The target was a peptidase M16 domain-containing protein from Nitritalea halalkaliphila, possibly a single domain of it: MVLLVSGTLALADQDAKRVIDTYIAAVGGEEAVKSVTSSFVRMETEVQGMTLNITAKADVKNERLYQGTEMAGNIVQKTIVNDGKARIEAMGQVQELDAETMGNIVTQTYLFPELFYEDFGFEVKYVGKEKLDGKDVEVLEVSTSAGSFKEYYSVESGLKLLTSGDVVGETAFSEYKSIGNGLIYPHSLSIKNPMLPMTMEMKVIELKLNVTFEDADFN

The starting design was a 64-residue minibinder: EKKTQMEKLREKLEKLKERVEEKLAEVEKKSEDGDEEKAEKKAKIIIMELVVEFLILVKPYLII

Predicted structure:
Amino acid sequence: MVLLVSGTLALADQDAKRVIDTYIAAVGGEEAVKSVTSSFVRMETEVQGMTLNITAKADVKNERLYQGTEMAGNIVQKTIVNDGKARIEAMGQVQELDAETMGNIVTQTYLFPELFYEDFGFEVKYVGKEKLDGKDVEVLEVSTSAGSFKEYYSVESGLKLLTSGDVVGETAFSEYKSIGNGLIYPHSLSIKNPMLPMTMEMKVIELKLNVTFEDADFN
Amino acid sequence: EKKTQMEKLREKLEKLKERVEEKLAEVEKKSEDGDEEKAEKKAKIIIMELVVEFLILVKPYLII
């Protein structure tokens, strides 16, 4: 029964592809997304009355990443991917990360990883339509070697509104604003997880595309 | 039996939660002995450490 197997898989793949293609068009288009080869993003969140600054420097071409968390002018942790190695520096210690964990982190060099899910080896399946806080959404399930998670895309705008995973929790996206090159990007991220005693409200404060980094930026 | 990356992450998060709950309970007991302002500052630090450790553990698996 070739039709039953092939038709079912083809229809599911076609709907998932359509939702992703619609999202990519809504954020600025495939060529604009592919034109981003590096980025700098600084976010702020307030925890217990104190401001955390979270900085990400991403170099897609050379697979380099810096992610740092700063409080009161002091770096409290940083994660570095460079030269095929990954490490975390926190609390006066250095922890080297294995290849599997590094692989997960490297996908975070992409501001719009959804365009590249197939290149990452991720499987994307169309789940269906749902209501999310009264809004019509289409739901995708993304399966990776680390696990699976769901993504919720607005039928009206095509934009991604929410990601949800069993262990990692939920991230809601809003305040899509221009970031240059004809692209828009969420400037408000709301993170909920059973482990957290509050909702983390992260705001994008600064975002720069195609920054020229020095080697020291990944040190 | 082999554990998945998500099962390993869940176990680490549960251990973190237990450690944080114990520290907060200890701080609460000490505040009954008369230094409430110091206890509140310690509790804030413990929650901040939780947030930082949560970000270290979870961020490799978040798709933003």

The site spanned target strands bearing V47, V76 and M200, a helix bearing E100, N104 and Q108, and loops around A146, V167 and M195. The binder's first helix lay mainly along those loops, its second crossed the strands, and residues 60 to 64 formed a tail. All structures and outcomes here are unverified computational predictions, not measurements.

The starting design served as the initial running best. The first candidate carried I64→F at the tip of the tail, where isoleucine touched target F173 and L189. The substitution was predicted to be harmless but no improvement, and was not kept. Phenylalanine retained only target L189, so its larger ring apparently added little.

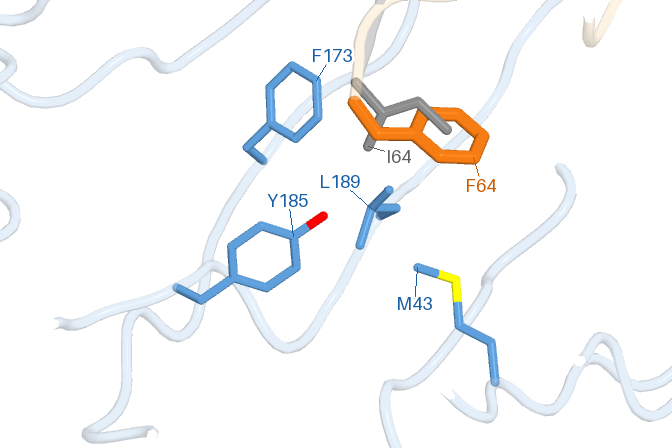
I64→F near target F173, Y185 and L189, with the old side chain gray, the new one orange and target residues blue. The close-ups each come from a single predicted structure, whose polar contacts are dashed; the text counts only contacts that most of the models share.

The next candidate combined L13→S and L16→A in the first helix with F54→L and V58→I in the second. L13 had touched target M195, F54 target N193 and L196, and V58 target V168; L16 had no steady partner. It underperformed badly in silico. Although I58 reached target N193, M195 and L196, S13 only grazed M195 and L54 lost N193. Smaller side chains may have covered this largely nonpolar loop less well.

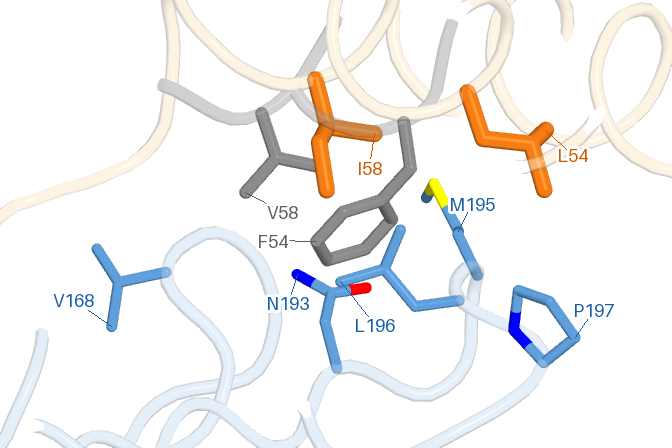
F54→L and V58→I beside target V168, N193, M195 and L196.

L9→Q changed a first-helix leucine that rested against target V167. This candidate was predicted to bind more weakly. Glutamine scarcely reached the valine, and binder R10 lost its salt bridge to target D166. A polar amide was probably a poor match for the valine's hydrocarbon surface.

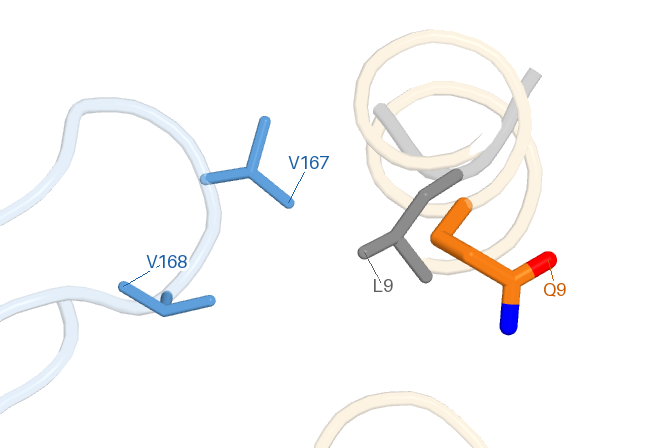
L9→Q beside target V167 and V168.

K44→Y, M48→L and F54→Y in the second helix came with L62→E in the tail. K44 had touched target Q48, M48 the hydrophobic patch of target V47, M50, L52 and M71, F54 target N193 and L196, and L62 target Q108 and V168. The result was a far poorer predicted binder. Y54 formed hydrogen bonds to target N193 and the V168 backbone, while L48 lost target M50 and L52. The new bonds may not have repaid the cost of stripping water from a hydroxyl, though no substitution was isolated.

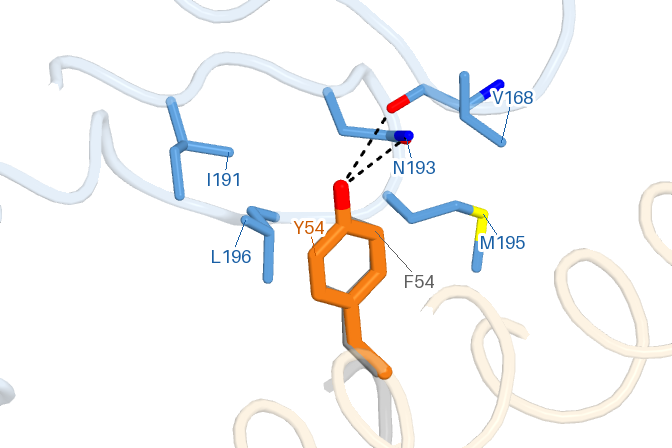
F54→Y among target V168, I191, N193 and L196.

Another candidate joined L16→R, M48→L, L50→M and F54→W. L16 lacked a steady contact, M48 covered the hydrophobic patch, L50 touched target P197, and F54 met target N193 and L196. The set was predicted to be harmful. W54 added target I191 and M200 and a hydrogen bond to N193, and binder M50 added target M195. However, L48 covered less of the patch and binder I47 lost target P197, losses that perhaps outweighed the gains.

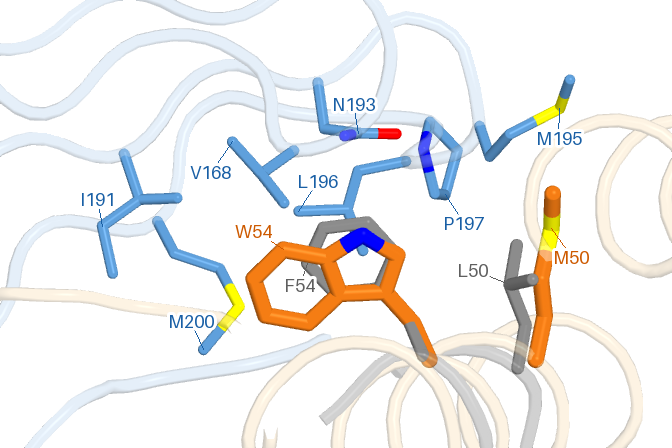
F54→W and L50→M near target I191, N193, M195, P197 and M200.

M6→S, L16→M, M48→V and V51→M altered both helices. M6 had touched target A146, V167 and V168, L16 nothing steadily, M48 the patch, and V51 target V47, M198 and M200. Predicted binding weakened. M51 additionally reached target L196, but S6 and M16 only brushed the target, and V48 lost target L52. Shortening the original methionines may have removed useful nonpolar surface.

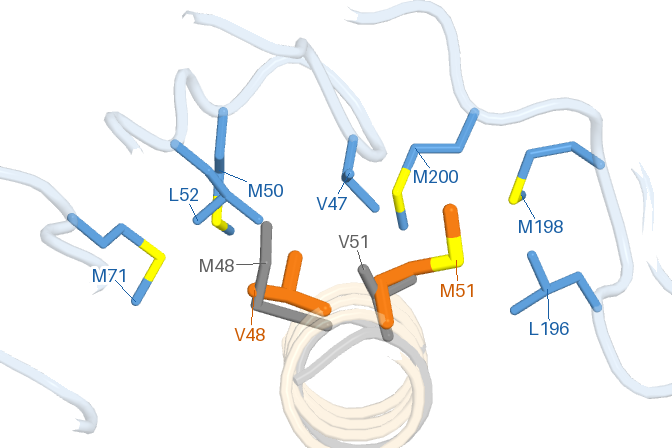
V51→M and M48→V near target V47, M50, M71, M198 and M200.

L9→M returned to the leucine facing target V167. The candidate underperformed the running best in silico. Methionine kept that contact, while binder Q5 switched a hydrogen bond from target E100 to T101. The contacts did not clearly explain the loss, but hydrophobicity alone seemed insufficient here.

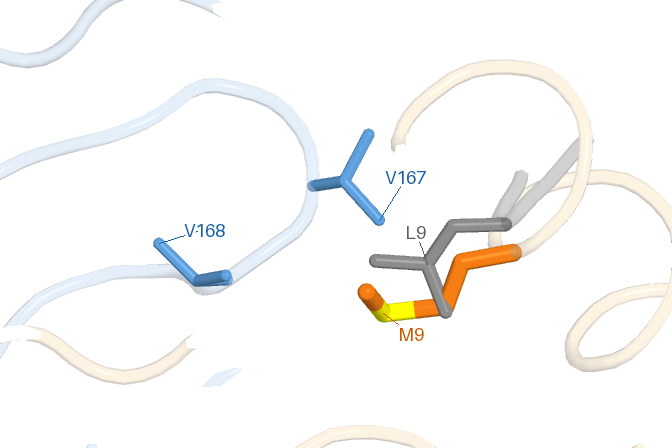
L9→M beside target V167 and V168.

I63→K replaced a tail isoleucine lying against target Y117 and F149. This candidate was predicted to bind more tightly and became the running best, so K63 was carried forward. The lysine lay along target Q108 and hydrogen-bonded to the backbone of target Y110 and L111. Its amino group, well suited to backbone carbonyls, probably compensated for lost contacts, including binder L62's backbone bond to Q108. In the rearranged tail, binder I64 faced target M202.

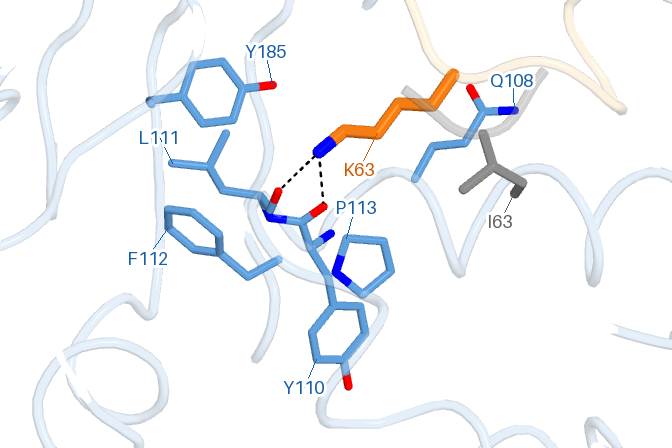
I63→K near target Q108, Y110 and L111, with the old binder overlaid on the new pose.

V52→I enlarged a second-helix residue touching target V76. Predicted binding was essentially unchanged, and the substitution was not adopted. Isoleucine kept the same partner; binder I56 gained target A90 while binder M48 lost target L52, possibly an even trade.

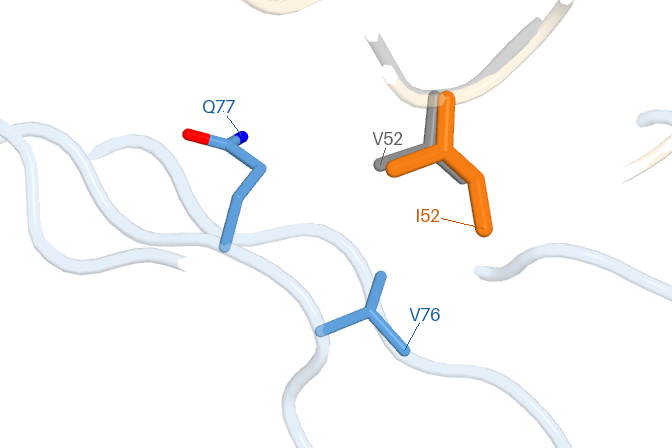
V52→I beside target V76 and Q77.

I47→M changed a second-helix residue between target Q48 and P197. It was predicted to be harmless, with no gain, and the running best stood. Methionine met the same partners, suggesting some tolerance of side-chain shape.

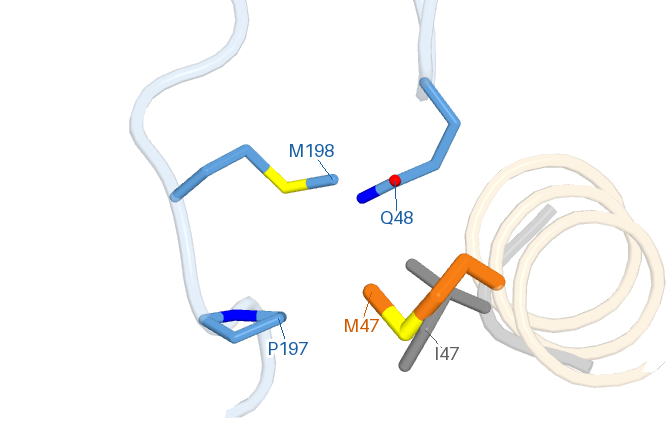
I47→M near target Q48, P197 and M198.

Q5→E, M6→I, R10→E and F54→Q came together. Q5 had hydrogen-bonded to target E100 and N104, M6 touched target V167, R10 paired with target D166, and F54 now met target N193, M195 and L196. The candidate was a much poorer predicted binder and could not be placed reliably on the target. Glutamates near the acidic E100 and D166 plausibly caused repulsion, and losing the aromatic ring may have contributed.

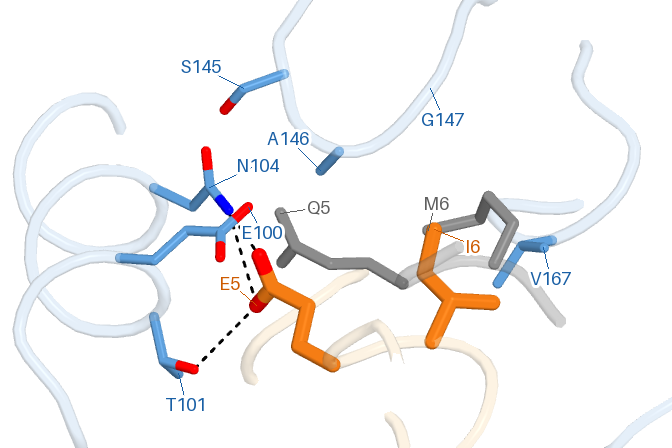
Q5→E and M6→I with target E100, N104, A146 and V167.

The following candidate carried R10→Y, M48→D, F54→W and K59→E. R10 had supplied the salt bridge, M48 covered the patch, F54 lay on the target's M195 loop, and K59, ending the second helix, met target Q67, T79 and Q108. It roughly matched the running best in silico and was not kept. The binder shifted, giving up the salt bridge and position 48's hold on the patch. D48 hydrogen-bonded to target Q48, E59 bonded to target Q67 and Q77, and W54 added target V168 and M200, which together may have offset those losses.

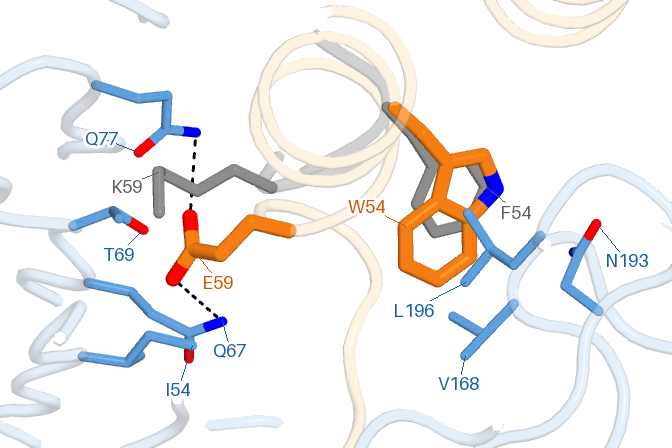
K59→E and F54→W near target Q67, Q77, V168 and N193, with the old binder overlaid on the new pose.

L13→R, F54→M, L55→R and L62→Y were tried next. L13 and F54 had rested on the target's M195 loop and L55 on target M200, while L62 only skimmed the surface. The combination was predicted to be very harmful, and no dependable binding arrangement emerged. Placing charged arginines against nonpolar methionines was one likely cause.

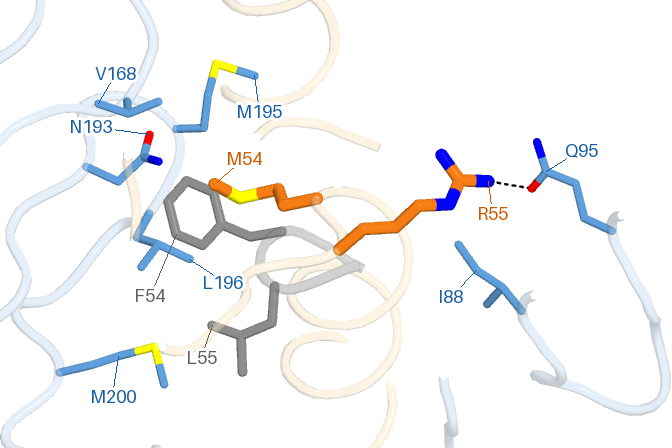
F54→M and L55→R with target I88, N193, M195, L196 and M200.

Y61→W enlarged a tail residue touching target A146. The candidate was predicted to bind more weakly. Tryptophan added target T101 and N104, but binder Q5 lost its hydrogen bond to N104, and K63 lost target Q108 and its bond to Y110. The bigger ring seemed to gain contact at its neighbours' expense.

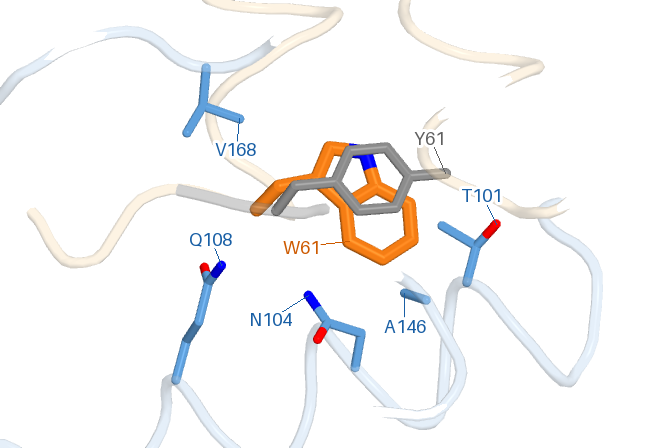
Y61→W among target T101, N104, Q108 and A146.

L9→F, E14→D, K44→G and I56→M spanned both helices. L9 had touched target V167, K44 target Q48, and I56 target Q77 and I88; E14 had no regular partner. In silico, this candidate underperformed by a wide margin. F9 added target V168, but G44 hardly met Q48, M56 lost Q77, and binder K63 lost its bond to target L111. Glycine may also have destabilized the second helix.

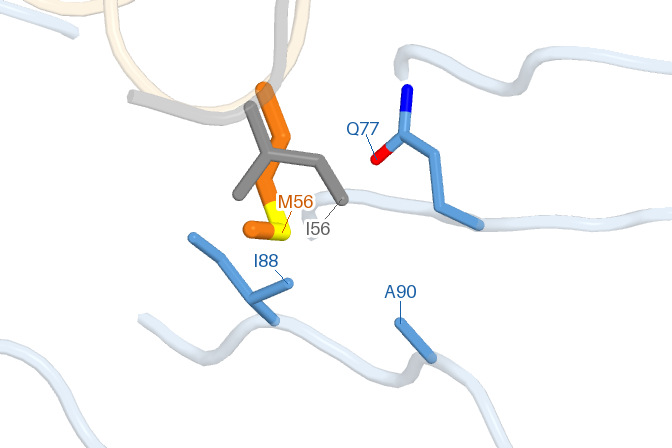
I56→M near target Q77, I88 and A90.

Q5→L, M6→D and L9→W were paired with P60→T in the tail. Q5 had bonded to target E100 and N104, M6 and L9 touched target V167, and P60 touched target T101 and I105. Much weaker binding was predicted. L5 could not make glutamine's side-chain hydrogen bonds, D6 moved to target A146 and G147, T60 lost T101, and K63 again lost its bond to target L111. These changes apparently outweighed gains such as W9's hydrogen bond to the A146 backbone.

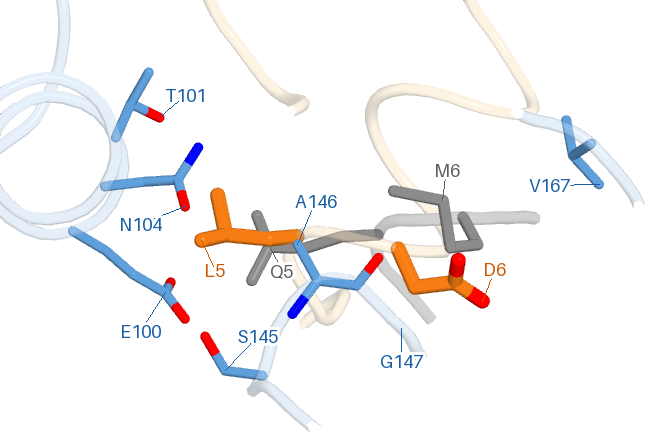
Q5→L and M6→D near target E100, N104, A146 and G147.

L13→I, V51→E, F54→W and K63→R formed another candidate. L13 and F54 had met the target's M195 loop, V51 sat among target V47, M198 and M200, and K63 bonded to the backbone of target Y110 and L111. It was a far poorer predicted binder, with no trustworthy placement. Burying glutamate among nonpolar residues was a plausible cause, though the other substitutions could not be cleared.

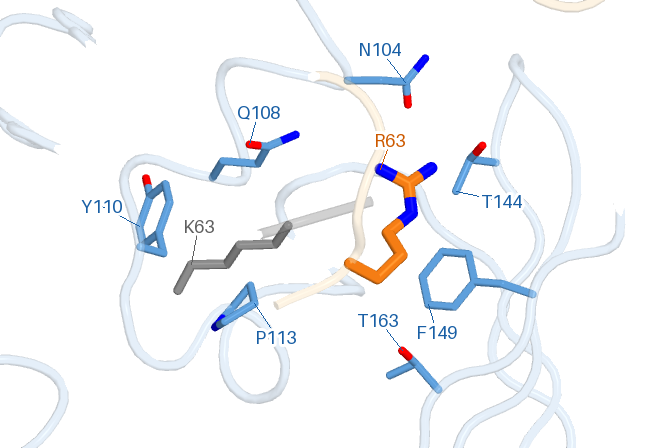
K63→R with target Q108, Y110, P113 and F149.

V27→L, M48→I, V52→I and I64→F were then combined. V27 in the first helix had no steady target contact, M48 covered the patch, V52 touched target V76, and I64 touched target M202. This candidate outperformed the running best in silico and replaced it. L27 stayed off the interface, I48 traded target L52 for Q48, I52 kept V76, and F64 reached target I54 and Q67 as well as M202. The rearranged tail may have offered phenylalanine a better setting than before, but no single substitution could be credited.

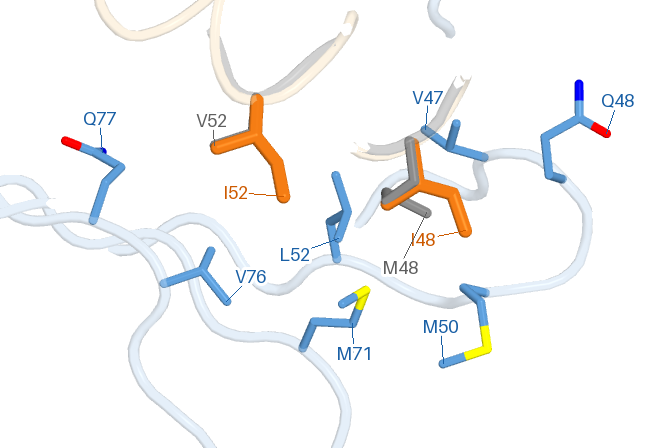
M48→I and V52→I near target V47, Q48, M50, M71 and V76.

The best design overall, a better predicted binder than the start with a confidently modelled interface, carried V27→L, M48→I, V52→I, I63→K and I64→F: EKKTQMEKLREKLEKLKERVEEKLAELEKKSEDGDEEKAEKKAKIIIIELVIEFLILVKPYLKF

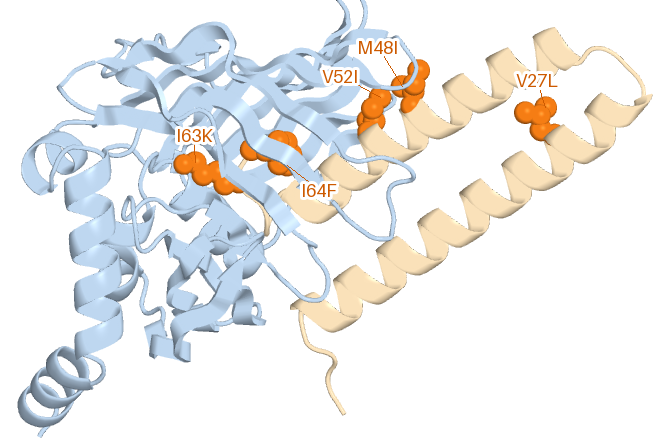
The final complex, with the target pale blue, the binder pale orange and side chains differing from the start as orange spheres.

For this target, the predictions favored a nonpolar second-helix face: binder I48 against target V47, M50 and M71, V51 and L55 against target M200, I52 and I56 against target V76 and I88, and F54 against the target's M195 loop. On the first helix they favored leucine at position 9, over both glutamine and methionine, and retained L13 on target M195, Q5 bonding to target E100 and N104, and R10 opposite target D166. In the tail they favored tyrosine over tryptophan at 61 and a backbone-binding lysine at 63, the only substitution predicted to help on its own. Phenylalanine at 64 was part of a gain only in combination, while positions 47 and 52 tolerated similar nonpolar residues.

The predictions argued against charges at binder positions 13, 51 and 55 and against acids facing target E100 and D166, although that evidence came from grouped substitutions. Extra contacts from larger side chains were no guarantee of tighter predicted binding, especially where existing hydrogen bonds were lost.